Designing a minibinder against a Bacillota dUTPase

This site on a Bacillota dUTPase, an enzyme that hydrolyses dUTP, poses a problem of mixed chemistry. Its largely helical surface sets methionine, leucine, isoleucine and tyrosine beside many acidic side chains, so a binder must cover nonpolar patches without stranding charges away from water. The starting design has 65 residues and three helices. All structures and binding changes here come from computational predictions, with none measured.

Target sequence: MHDVAKLYEVYINRELQTTKNEILNVQRLNQKILSFLHDLAEVSQDSRCYLFWEKEEPIIHQQLLEDYLSGLTMLMSIGYELRIDSIKNYNELPIATDIYSLFFKIYHSILKVQSHYSSEDYQNTIDDYFTLGFALGIQIDEILDNYQND

Starting binder: SSAVRVLFRLFAELGDSFAREARRLRRSSSSSARSRREFRRSFFRSNPRFFRLLSLFRDVLRSAA

Structure prediction before any mutation:
Amino acid sequence: MHDVAKLYEVYINRELQTTKNEILNVQRLNQKILSFLHDLAEVSQDSRCYLFWEKEEPIIHQQLLEDYLSGLTMLMSIGYELRIDSIKNYNELPIATDIYSLFFKIYHSILKVQSHYSSEDYQNTIDDYFTLGFALGIQIDEILDNYQND
Amino acid sequence: SSAVRVLFRLFAELGDSFAREARRLRRSSSSSARSRREFRRSFFRSNPRFFRLLSLFRDVLRSAA
Repeated sequence: MHDVAKLYEVYINRELQTTKNEILNVQRLNQKILSFLHDLAEVSQDSRCYLFWEKEEPIIHQQLLEDYLSGLTMLMSIGYELRIDSIKNYNELPIATDIYSLFFKIYHSILKVQSHYSSEDYQNTIDDYFTLGFALGIQIDEILDNYQND
Repeated sequence: SSAVRVLFRLFAELGDSFAREARRLRRSSSSSARSRREFRRSFFRSNPRFFRLLSLFRDVLRSAA
């Protein structure tokens, strides 16, 4: 009947069951990283930041938002594979000034995750991904407030 | 924290379900290169569980701050 809150309560009560076979699934991690790289590329295309060969057209914000949320979901799924247990509040992250640099930082850090399985590189990746969202006019708080106010 | 780990598990389960349905749709679709993208859009718009999960994620982060 319920929903995410009930499932959350079930899993929070089972948290210590993580001791069973906590070996990193490298194949699944690689699959998820490739899926995220695709989503990140779609976000960069939706932003129109590199389309110098096209006429200037407005961003299709719904398309950008949906691709961004798909990437966010996959990035959090990657965090599960790495057993990440803390991240910064996205409202505390710095404001980006260069969108190209930010995309490349995300590409670089997620590939380091693929190579080294580093929680630090993952945390840099997700921080930069939230920062990218803000730079693109995507504010999670506004999305949630608008969805709930119908 | 345990709350963050549980949230990431829930997002992983949602994403796994999405990938499974997208694979099923691709096998039934004749040649649309955009079928998976259109499925993702429909899934997120039509899946209130995702927005409830995102809302819970925000609440957990605010409590941890």

Each round makes substitutions in the parent, the best binder so far, and is judged against it.

Round 1. Problem: Can Arg5 to Gln with Arg41 to Gln be regarded as beneficial for engaging the target? Solution: No, the pair is predicted to be highly detrimental. Arg5, in the first helix, forms salt bridges with target Glu15 and Glu22, while Arg41, in the second, only grazes target Glu66. The variant has no reliable placement. Neutral glutamine cannot form salt bridges, which plausibly matters most at position 5. The parent stays.

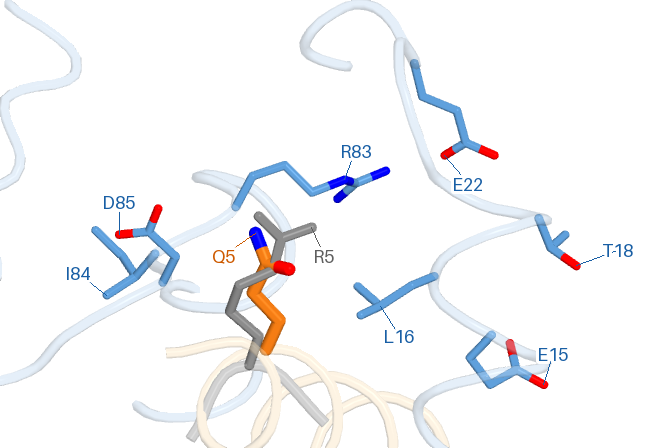
Arg5 to Gln near target Glu15, Glu22 and Asp85, with the old side chain gray, the new one orange and target residues blue. These views use one predicted model apiece and draw its polar contacts as dashes; the text goes by what most predictions agree on, which may be fewer bonds.

Round 2. Problem: Are Leu10 to Gly and Phe51 to Arg likely to strengthen binding? Solution: No, they are predicted to weaken it greatly. Leu10 rests on target Leu7, Tyr8 and Tyr11, and Phe51, in the third helix, on target Ile143 and Tyr147. The variant cannot be docked with confidence. Either removing a side chain or bringing charge to a nonpolar patch could be responsible. Neither substitution is kept.

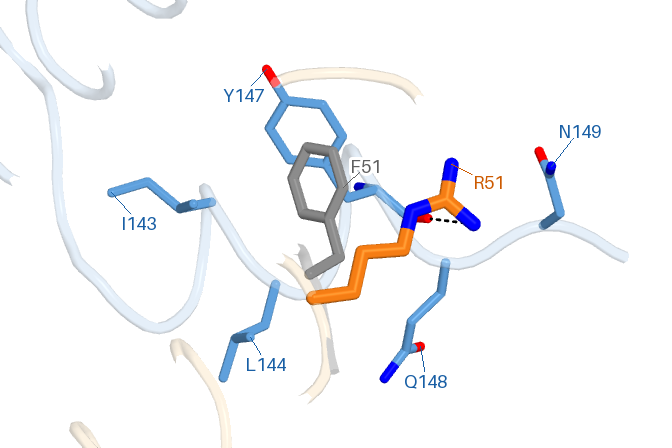
Phe51 to Arg near target Ile143, Leu144 and Tyr147.

Round 3. Problem: Is binding diminished by Ser1 to Lys with Arg41 to Lys? Solution: No, predicted binding is essentially undiminished. The terminal residue loses its backbone hydrogen bond to target Asp85, and binder Arg5 loses its bridge to target Glu22. Lys41 keeps the positive charge and lies more closely against target Glu66. These changes may offset one another, and without a gain the parent remains.

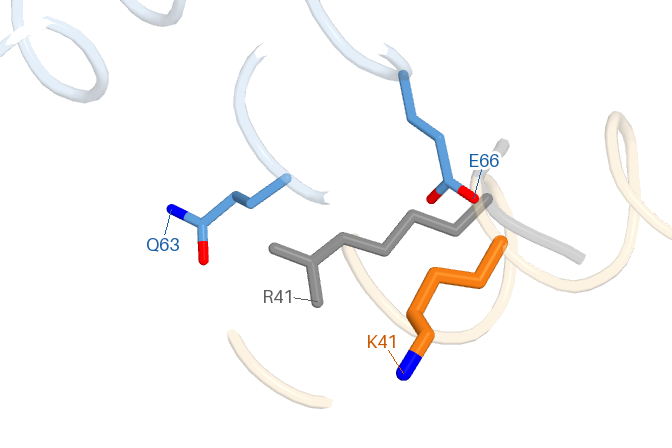
Arg41 to Lys beside target Gln63 and Glu66.

Round 4. Problem: Do Leu7 to Asp and Glu13 to Arg strengthen binding? Solution: No, modelled binding gets much weaker. In the first helix, Leu7 leans on target Tyr8 and Glu13 hydrogen-bonds to target Tyr11. No dependable arrangement emerges for the variant. Aspartate is costly to bury, and arginine cannot accept a hydrogen bond as glutamate does, so both are suspect. The parent is unchanged.

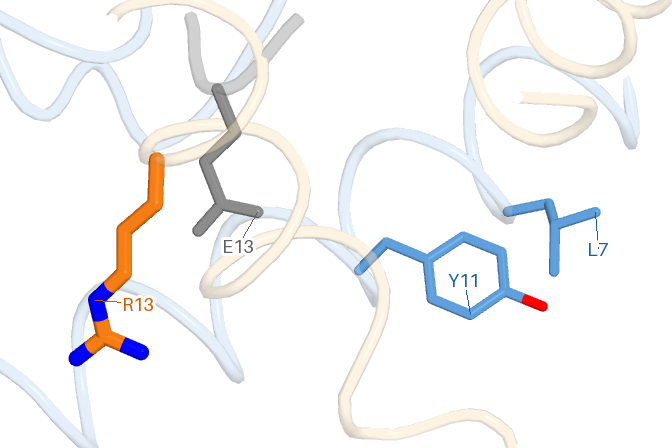
Glu13 to Arg near target Leu7 and Tyr11.

Round 5. Problem: Can Ala3 to Tyr with Val6 to Gly be considered beneficial? Solution: No, the prediction is that they are detrimental. Ala3 just brushes target Tyr8 and Ile12, whereas Val6 nestles among target Tyr8, Tyr11, Ile12 and Glu15. The variant's position is uncertain. Glycine presumably leaves a gap, and tyrosine may crowd its neighbours. Both are discarded.

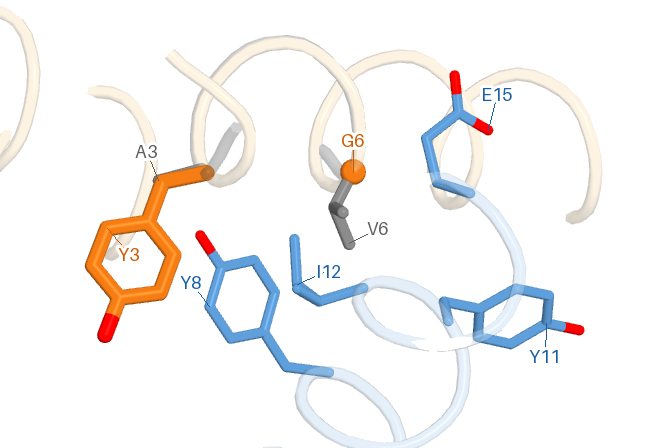
Val6 to Gly and Ala3 to Tyr beside target Tyr8, Tyr11, Ile12 and Glu15.

Round 6. Problem: Is Phe8 to Leu with Ala65 to Ser likely to strengthen binding? Solution: Yes, stronger binding is predicted. Leu8 keeps the ring's contacts with target Met76, Gly79, Tyr80, Ile84 and Ile87, giving up Tyr122, while terminal Ser65 barely reaches the target. Binder Val4 gains target Ile87 and binder Leu61 gains target Phe130, although binder Arg5 loses target Glu22. A smaller nonpolar side chain may seat the helix better, but its effect is not isolated. This variant becomes the parent.

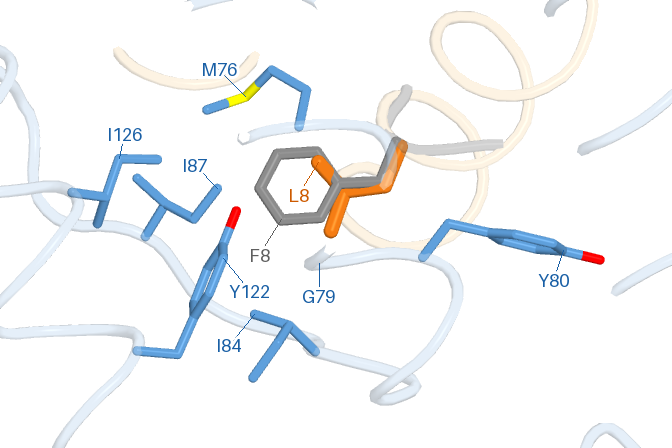
Phe8 to Leu among target Met76, Gly79, Tyr80, Ile84, Ile87 and Tyr122.

Round 7. Problem: Is binding diminished by Ser55 to Arg with Leu61 to Arg? Solution: Yes, sharply so in the prediction. In the third helix, Ser55 touches target Leu144, and Leu61 sits against target Ile87, Tyr90 and Phe130. No convincing complex results. Both substitutions bring long, charged side chains to nonpolar surfaces, which probably compensate poorly for lost hydration. The parent stands.

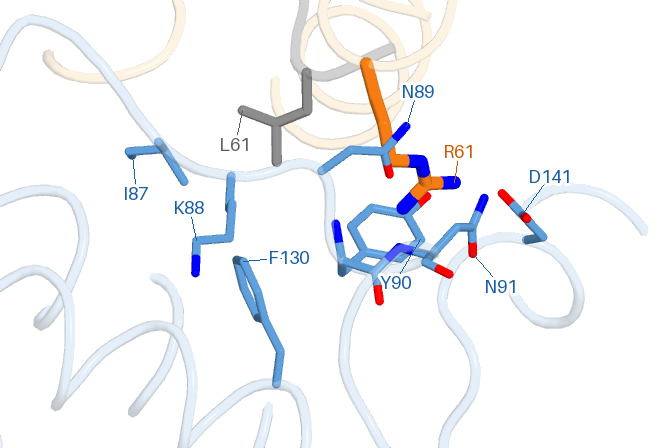
Leu61 to Arg, overlaid on the parent's pose, near target Ile87, Tyr90 and Phe130.

Round 8. Problem: Do Leu10 to Gly and Phe50 to Leu strengthen binding? Solution: Yes, they strengthen predicted binding. Gly10 gives up packing on target Tyr8 and only skims Tyr11, while Leu50 keeps the contact with target Leu69. The binder shifts: its Leu14 meets target Thr73, and its Arg40 bridges to target Asp39 and lies against Ser70. Reduced bulk may permit this reseating. Gly10 is tolerated here, which casts suspicion on Arg51 in round 2. Both substitutions enter the new parent.

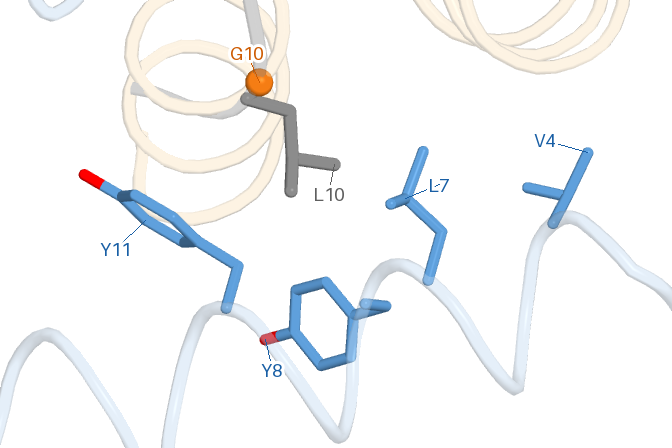
Leu10 to Gly near target Leu7, Tyr8 and Tyr11.

Round 9. Problem: Can Val4 to Leu with Leu61 to Arg be regarded as beneficial? Solution: No, they are expected to be very detrimental. Val4 lies on the target's Asp85, Ser86 and Ile87 loop. Leu61 now rests against target Asn89 and hydrogen-bonds to it through the backbone. The variant finds no trustworthy placement, and extra bulk at either position could disturb this loop contact. Neither is carried forward.

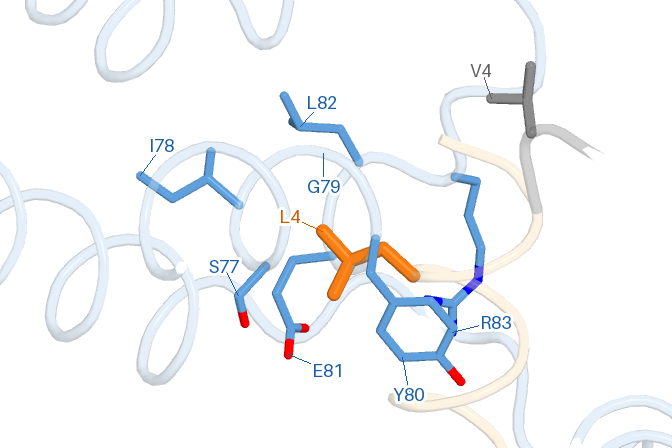
Val4 to Leu, overlaid on the parent's pose, near target Tyr80, Glu81 and Arg83.

Round 10. Problem: Are Leu54 to Asn and Leu56 to Gln likely to strengthen binding? Solution: No, they are predicted to weaken it severely. These third-helix leucines cover target Leu144 and target Val4, respectively. The variant's docking is unresolved. Amides need hydrogen-bond partners that such side chains cannot supply, a likely reason for the loss. The parent keeps both leucines.

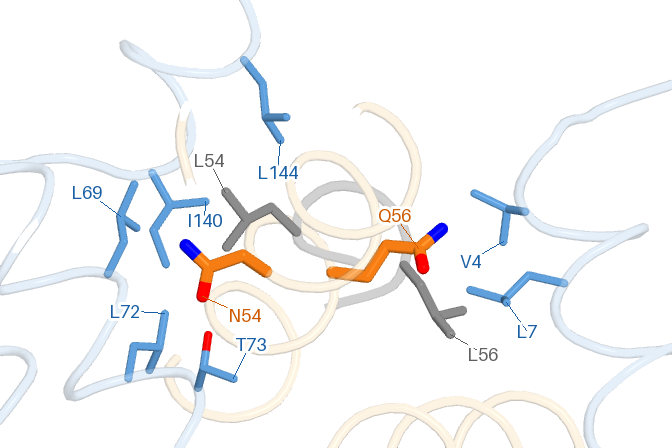
Leu54 to Asn and Leu56 to Gln, overlaid on the parent's pose, near target Val4, Leu7, Ile140 and Leu144.

Round 11. Problem: Is binding diminished by Leu14 to Asp with Phe44 to Leu? Solution: Yes, computed binding is greatly diminished. Leu14, in the first helix, and Phe44, in the second, both touch target Thr73, and Phe44 also covers target Ser70. No secure pose is found. Adding a charge while shrinking the ring may undo this shared patch. The parent remains.

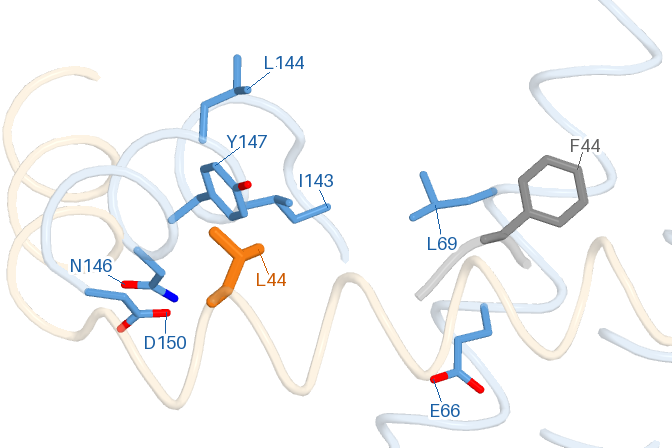
Phe44 to Leu, overlaid on the parent's pose, near target Glu66, Leu69 and Tyr147.

Round 12. Problem: Do Ala22 to Phe and Phe51 to Arg strengthen binding? Solution: No, predicted binding gets far weaker. Position 22 has no lasting target contact in either form. Arg51 retains target Tyr147 but loses Leu144, and binder Leu61 stops packing on target Asn89, although binder Phe44 gains a backbone hydrogen bond to Tyr147. Together with round 2, this suggests that position 51 prefers a nonpolar side chain. Neither substitution is kept.

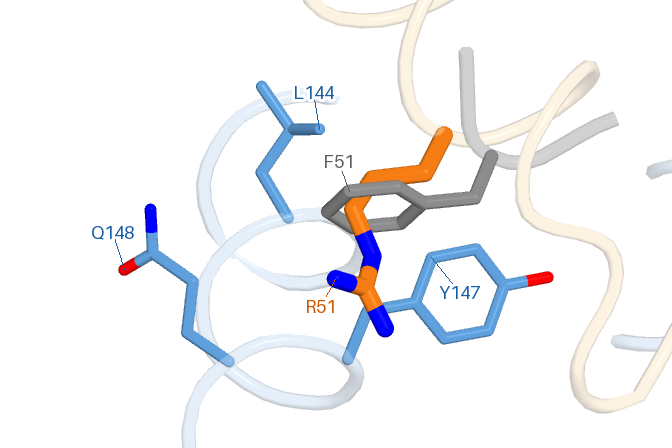
Phe51 to Arg beside target Leu144, Tyr147 and Gln148.

Round 13. Problem: Can Val4 to Leu with Ser55 to Arg be considered beneficial? Solution: No, the modelled effect is strongly detrimental. Leu4 keeps valine's loop contacts and adds target Ile84, while Arg55, like serine, hardly touches the target. Binder Leu61, however, loses both its hydrogen bond and its packing with target Asn89. A bigger residue at one end of the loop may loosen the other, though the contacts leave the cause open. The parent stays.

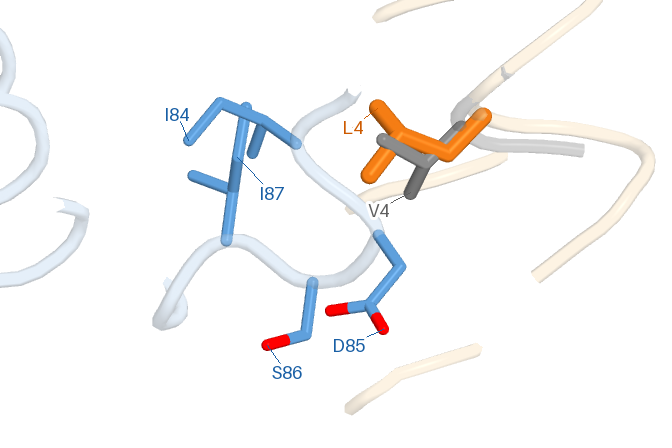
Val4 to Leu against target Ile84, Asp85, Ser86 and Ile87.

Round 14. Problem: Is Leu8 to Ile with Phe57 to Val likely to strengthen binding? Solution: No, a large weakening is predicted. Leu8 fits among target Met76, Gly79, Tyr80 and Ile84, and Phe57 spans target Met76, Phe130 and Ile140. The variant cannot be placed reliably. Both replacements are nonpolar, so shape is the likelier issue: each branches near the backbone, and valine lacks the ring's reach. Both are dropped.

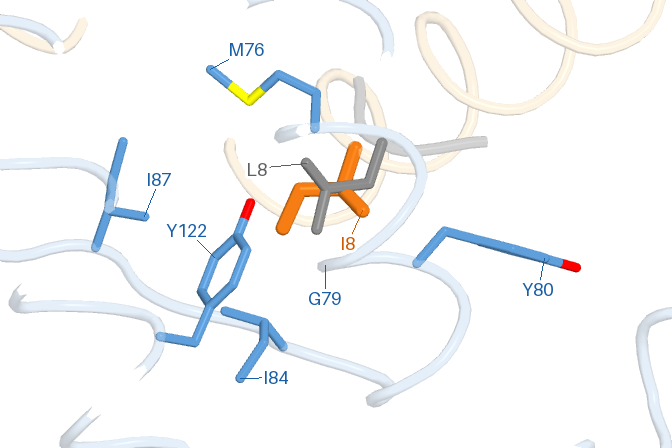
Leu8 to Ile among target Met76, Gly79, Tyr80 and Ile84.

Round 15. Problem: Is binding diminished by Phe39 to Val with Leu61 to Arg? Solution: Yes, markedly so by prediction. Position 39, in the second helix, makes no consistent target contact. Arg61 loses leucine's hold on target Asn89 and only grazes Asn89, Tyr90 and Phe130. The binder moves, its Phe57 leaving target Ile140. Arginine appears to fit poorly, although Val39 could also disturb the binder's fold. The parent is retained.

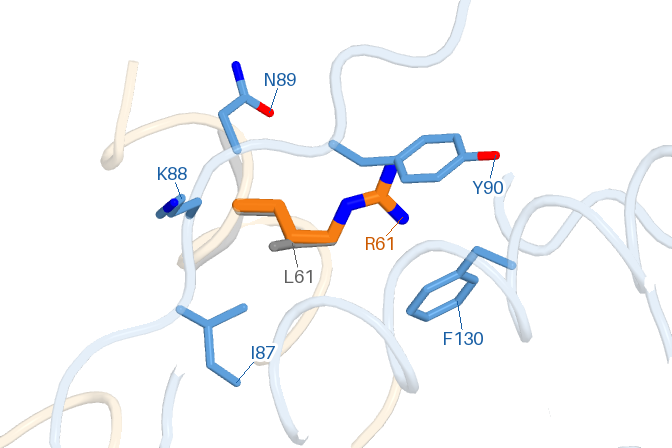
Leu61 to Arg near target Asn89, Tyr90 and Phe130.

Round 16. Problem: Do Arg9 to Lys and Arg45 to Ala strengthen binding? Solution: No, computed binding gets much weaker. Lys9 still lies on target Tyr80. Ala45, in a loop, still touches target Glu66 but cannot form arginine's salt bridge, and binder Arg40 loses its bridge to target Asp67. Lost charge pairing is a plausible cause, though Lys9 may contribute. Both arginines stay.

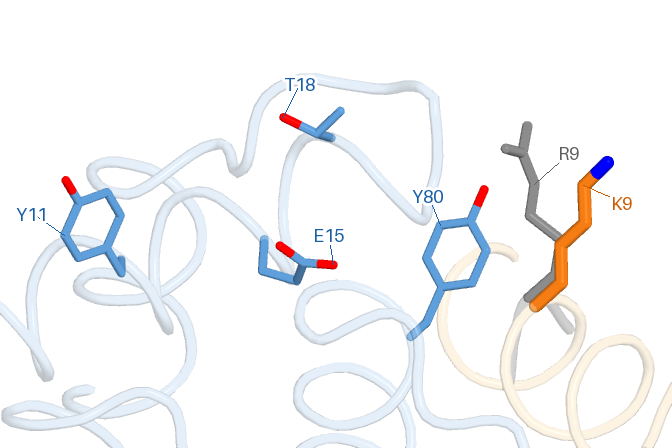
Arg9 to Lys near target Tyr11, Glu15 and Tyr80.

Round 17. Problem: Can Leu8 to Met with Arg37 to Asn be regarded as beneficial? Solution: No, they are predicted to be detrimental. Met8 keeps leucine's contacts and reaches target Ile87 and Tyr122, much as phenylalanine does. Asn37 trades a salt bridge with target Glu42 for hydrogen bonds to His38 and Glu42. Binder Arg41 also loses its bridge to target Asp46, and binder Leu61 leaves target Asn89. The added packing apparently does not repay these losses. The parent stands.

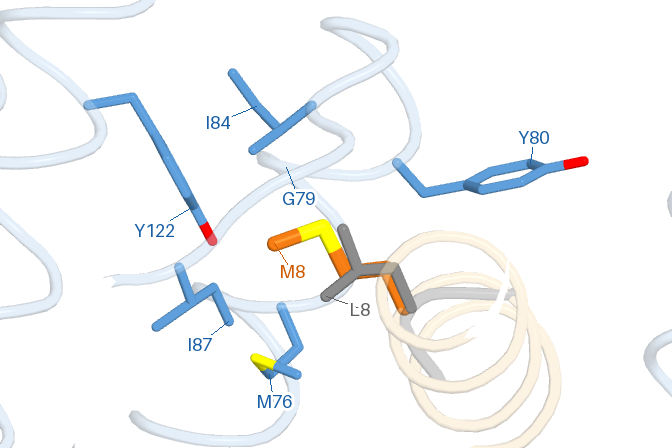
Leu8 to Met among target Met76, Tyr80, Ile84, Ile87 and Tyr122.

Round 18. Problem: Are Leu56 to His and Leu61 to Phe likely to strengthen binding? Solution: No, they are expected to weaken it greatly. His56 loses leucine's contact with target Val4, Phe61 exchanges target Asn89 for Ile87, and binder Phe51 slips off target Leu144. Rigid rings may suit these positions less well than leucine does. Neither is adopted.

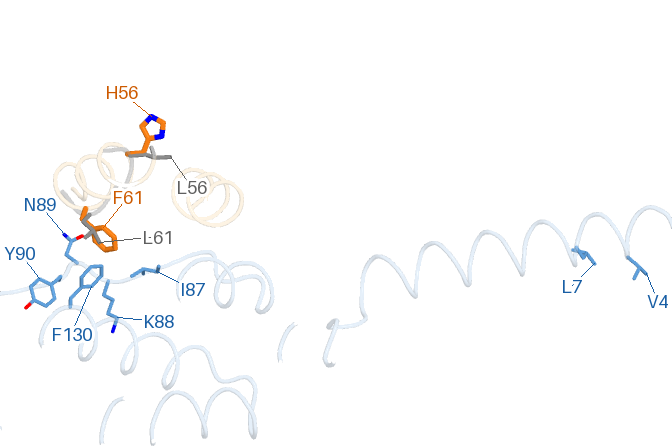
Leu61 to Phe and Leu56 to His near target Val4, Leu7, Ile87 and Asn89.

Round 19. Problem: Is binding diminished by Ser31 to Asp with Leu61 to Arg? Solution: Yes, predicted binding is heavily diminished. Ser31 lies in a loop without a stable target contact, whereas Leu61 holds target Asn89. The variant yields no credible pose. Arg61 accompanies a large loss with every partner tried, making it the likelier cause, although it is never tested alone. The parent is unchanged.

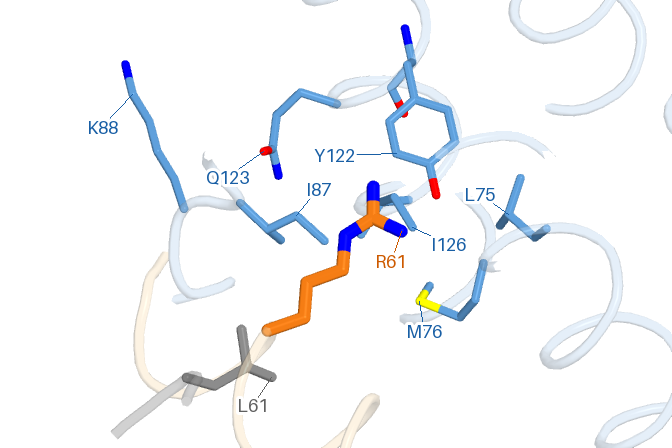
Leu61 to Arg, overlaid on the parent's pose, near target Met76, Ile87 and Tyr122.

The best design is that of round 8, carrying Phe8 to Leu, Leu10 to Gly, Phe50 to Leu and Ala65 to Ser. Its interface is modelled with confidence, and its predicted binding is far better than the starting design's.

Final binder: SSAVRVLLRGFAELGDSFAREARRLRRSSSSSARSRREFRRSFFRSNPRLFRLLSLFRDVLRSAS

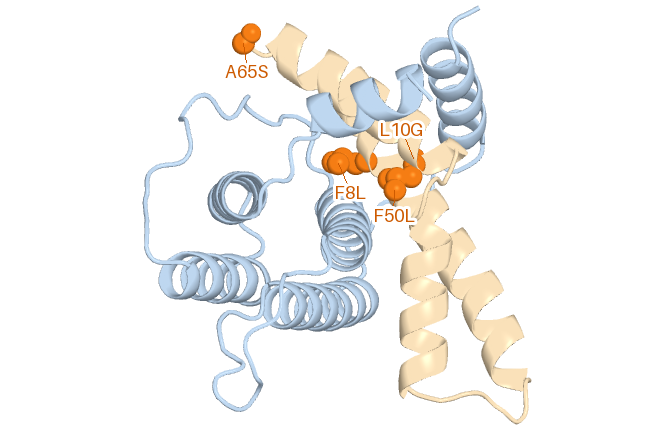
The final complex, with the target pale blue, the binder pale orange and side chains that differ from the start as orange spheres.

The predictions favor a nonpolar centre with cationic flanks, though paired substitutions leave individual preferences as inferences. In the binder's first helix, they favor valine at 4 against the target's Asp85 loop, valine at 6 by target Tyr8 and Tyr11, and leucine at 8 between target Met76 and Tyr80. Binder Leu14 and Phe44 cover target Thr73. The third helix is best served by phenylalanine at 51 and 57 and leucine at 54, 56 and 61, covering target Val4, Met76, Asn89, Phe130, Ile140, Leu144 and Tyr147. Less bulk at binder positions 10 and 50 is favored in combination.

Around this centre, the predictions favor arginine at binder position 5 for target Glu15, and at 37, 40, 41 and 45 for target Asp39, Glu42, Asp46, Glu66 and Asp67. Binder Arg58 and Arg62 pair with target Asp141, though neither is varied. The changes to avoid, by these predictions, are removing salt bridges, putting charges or amides on the nonpolar patches, and enlarging the residues that meet the target's loop, especially with arginine at binder position 61.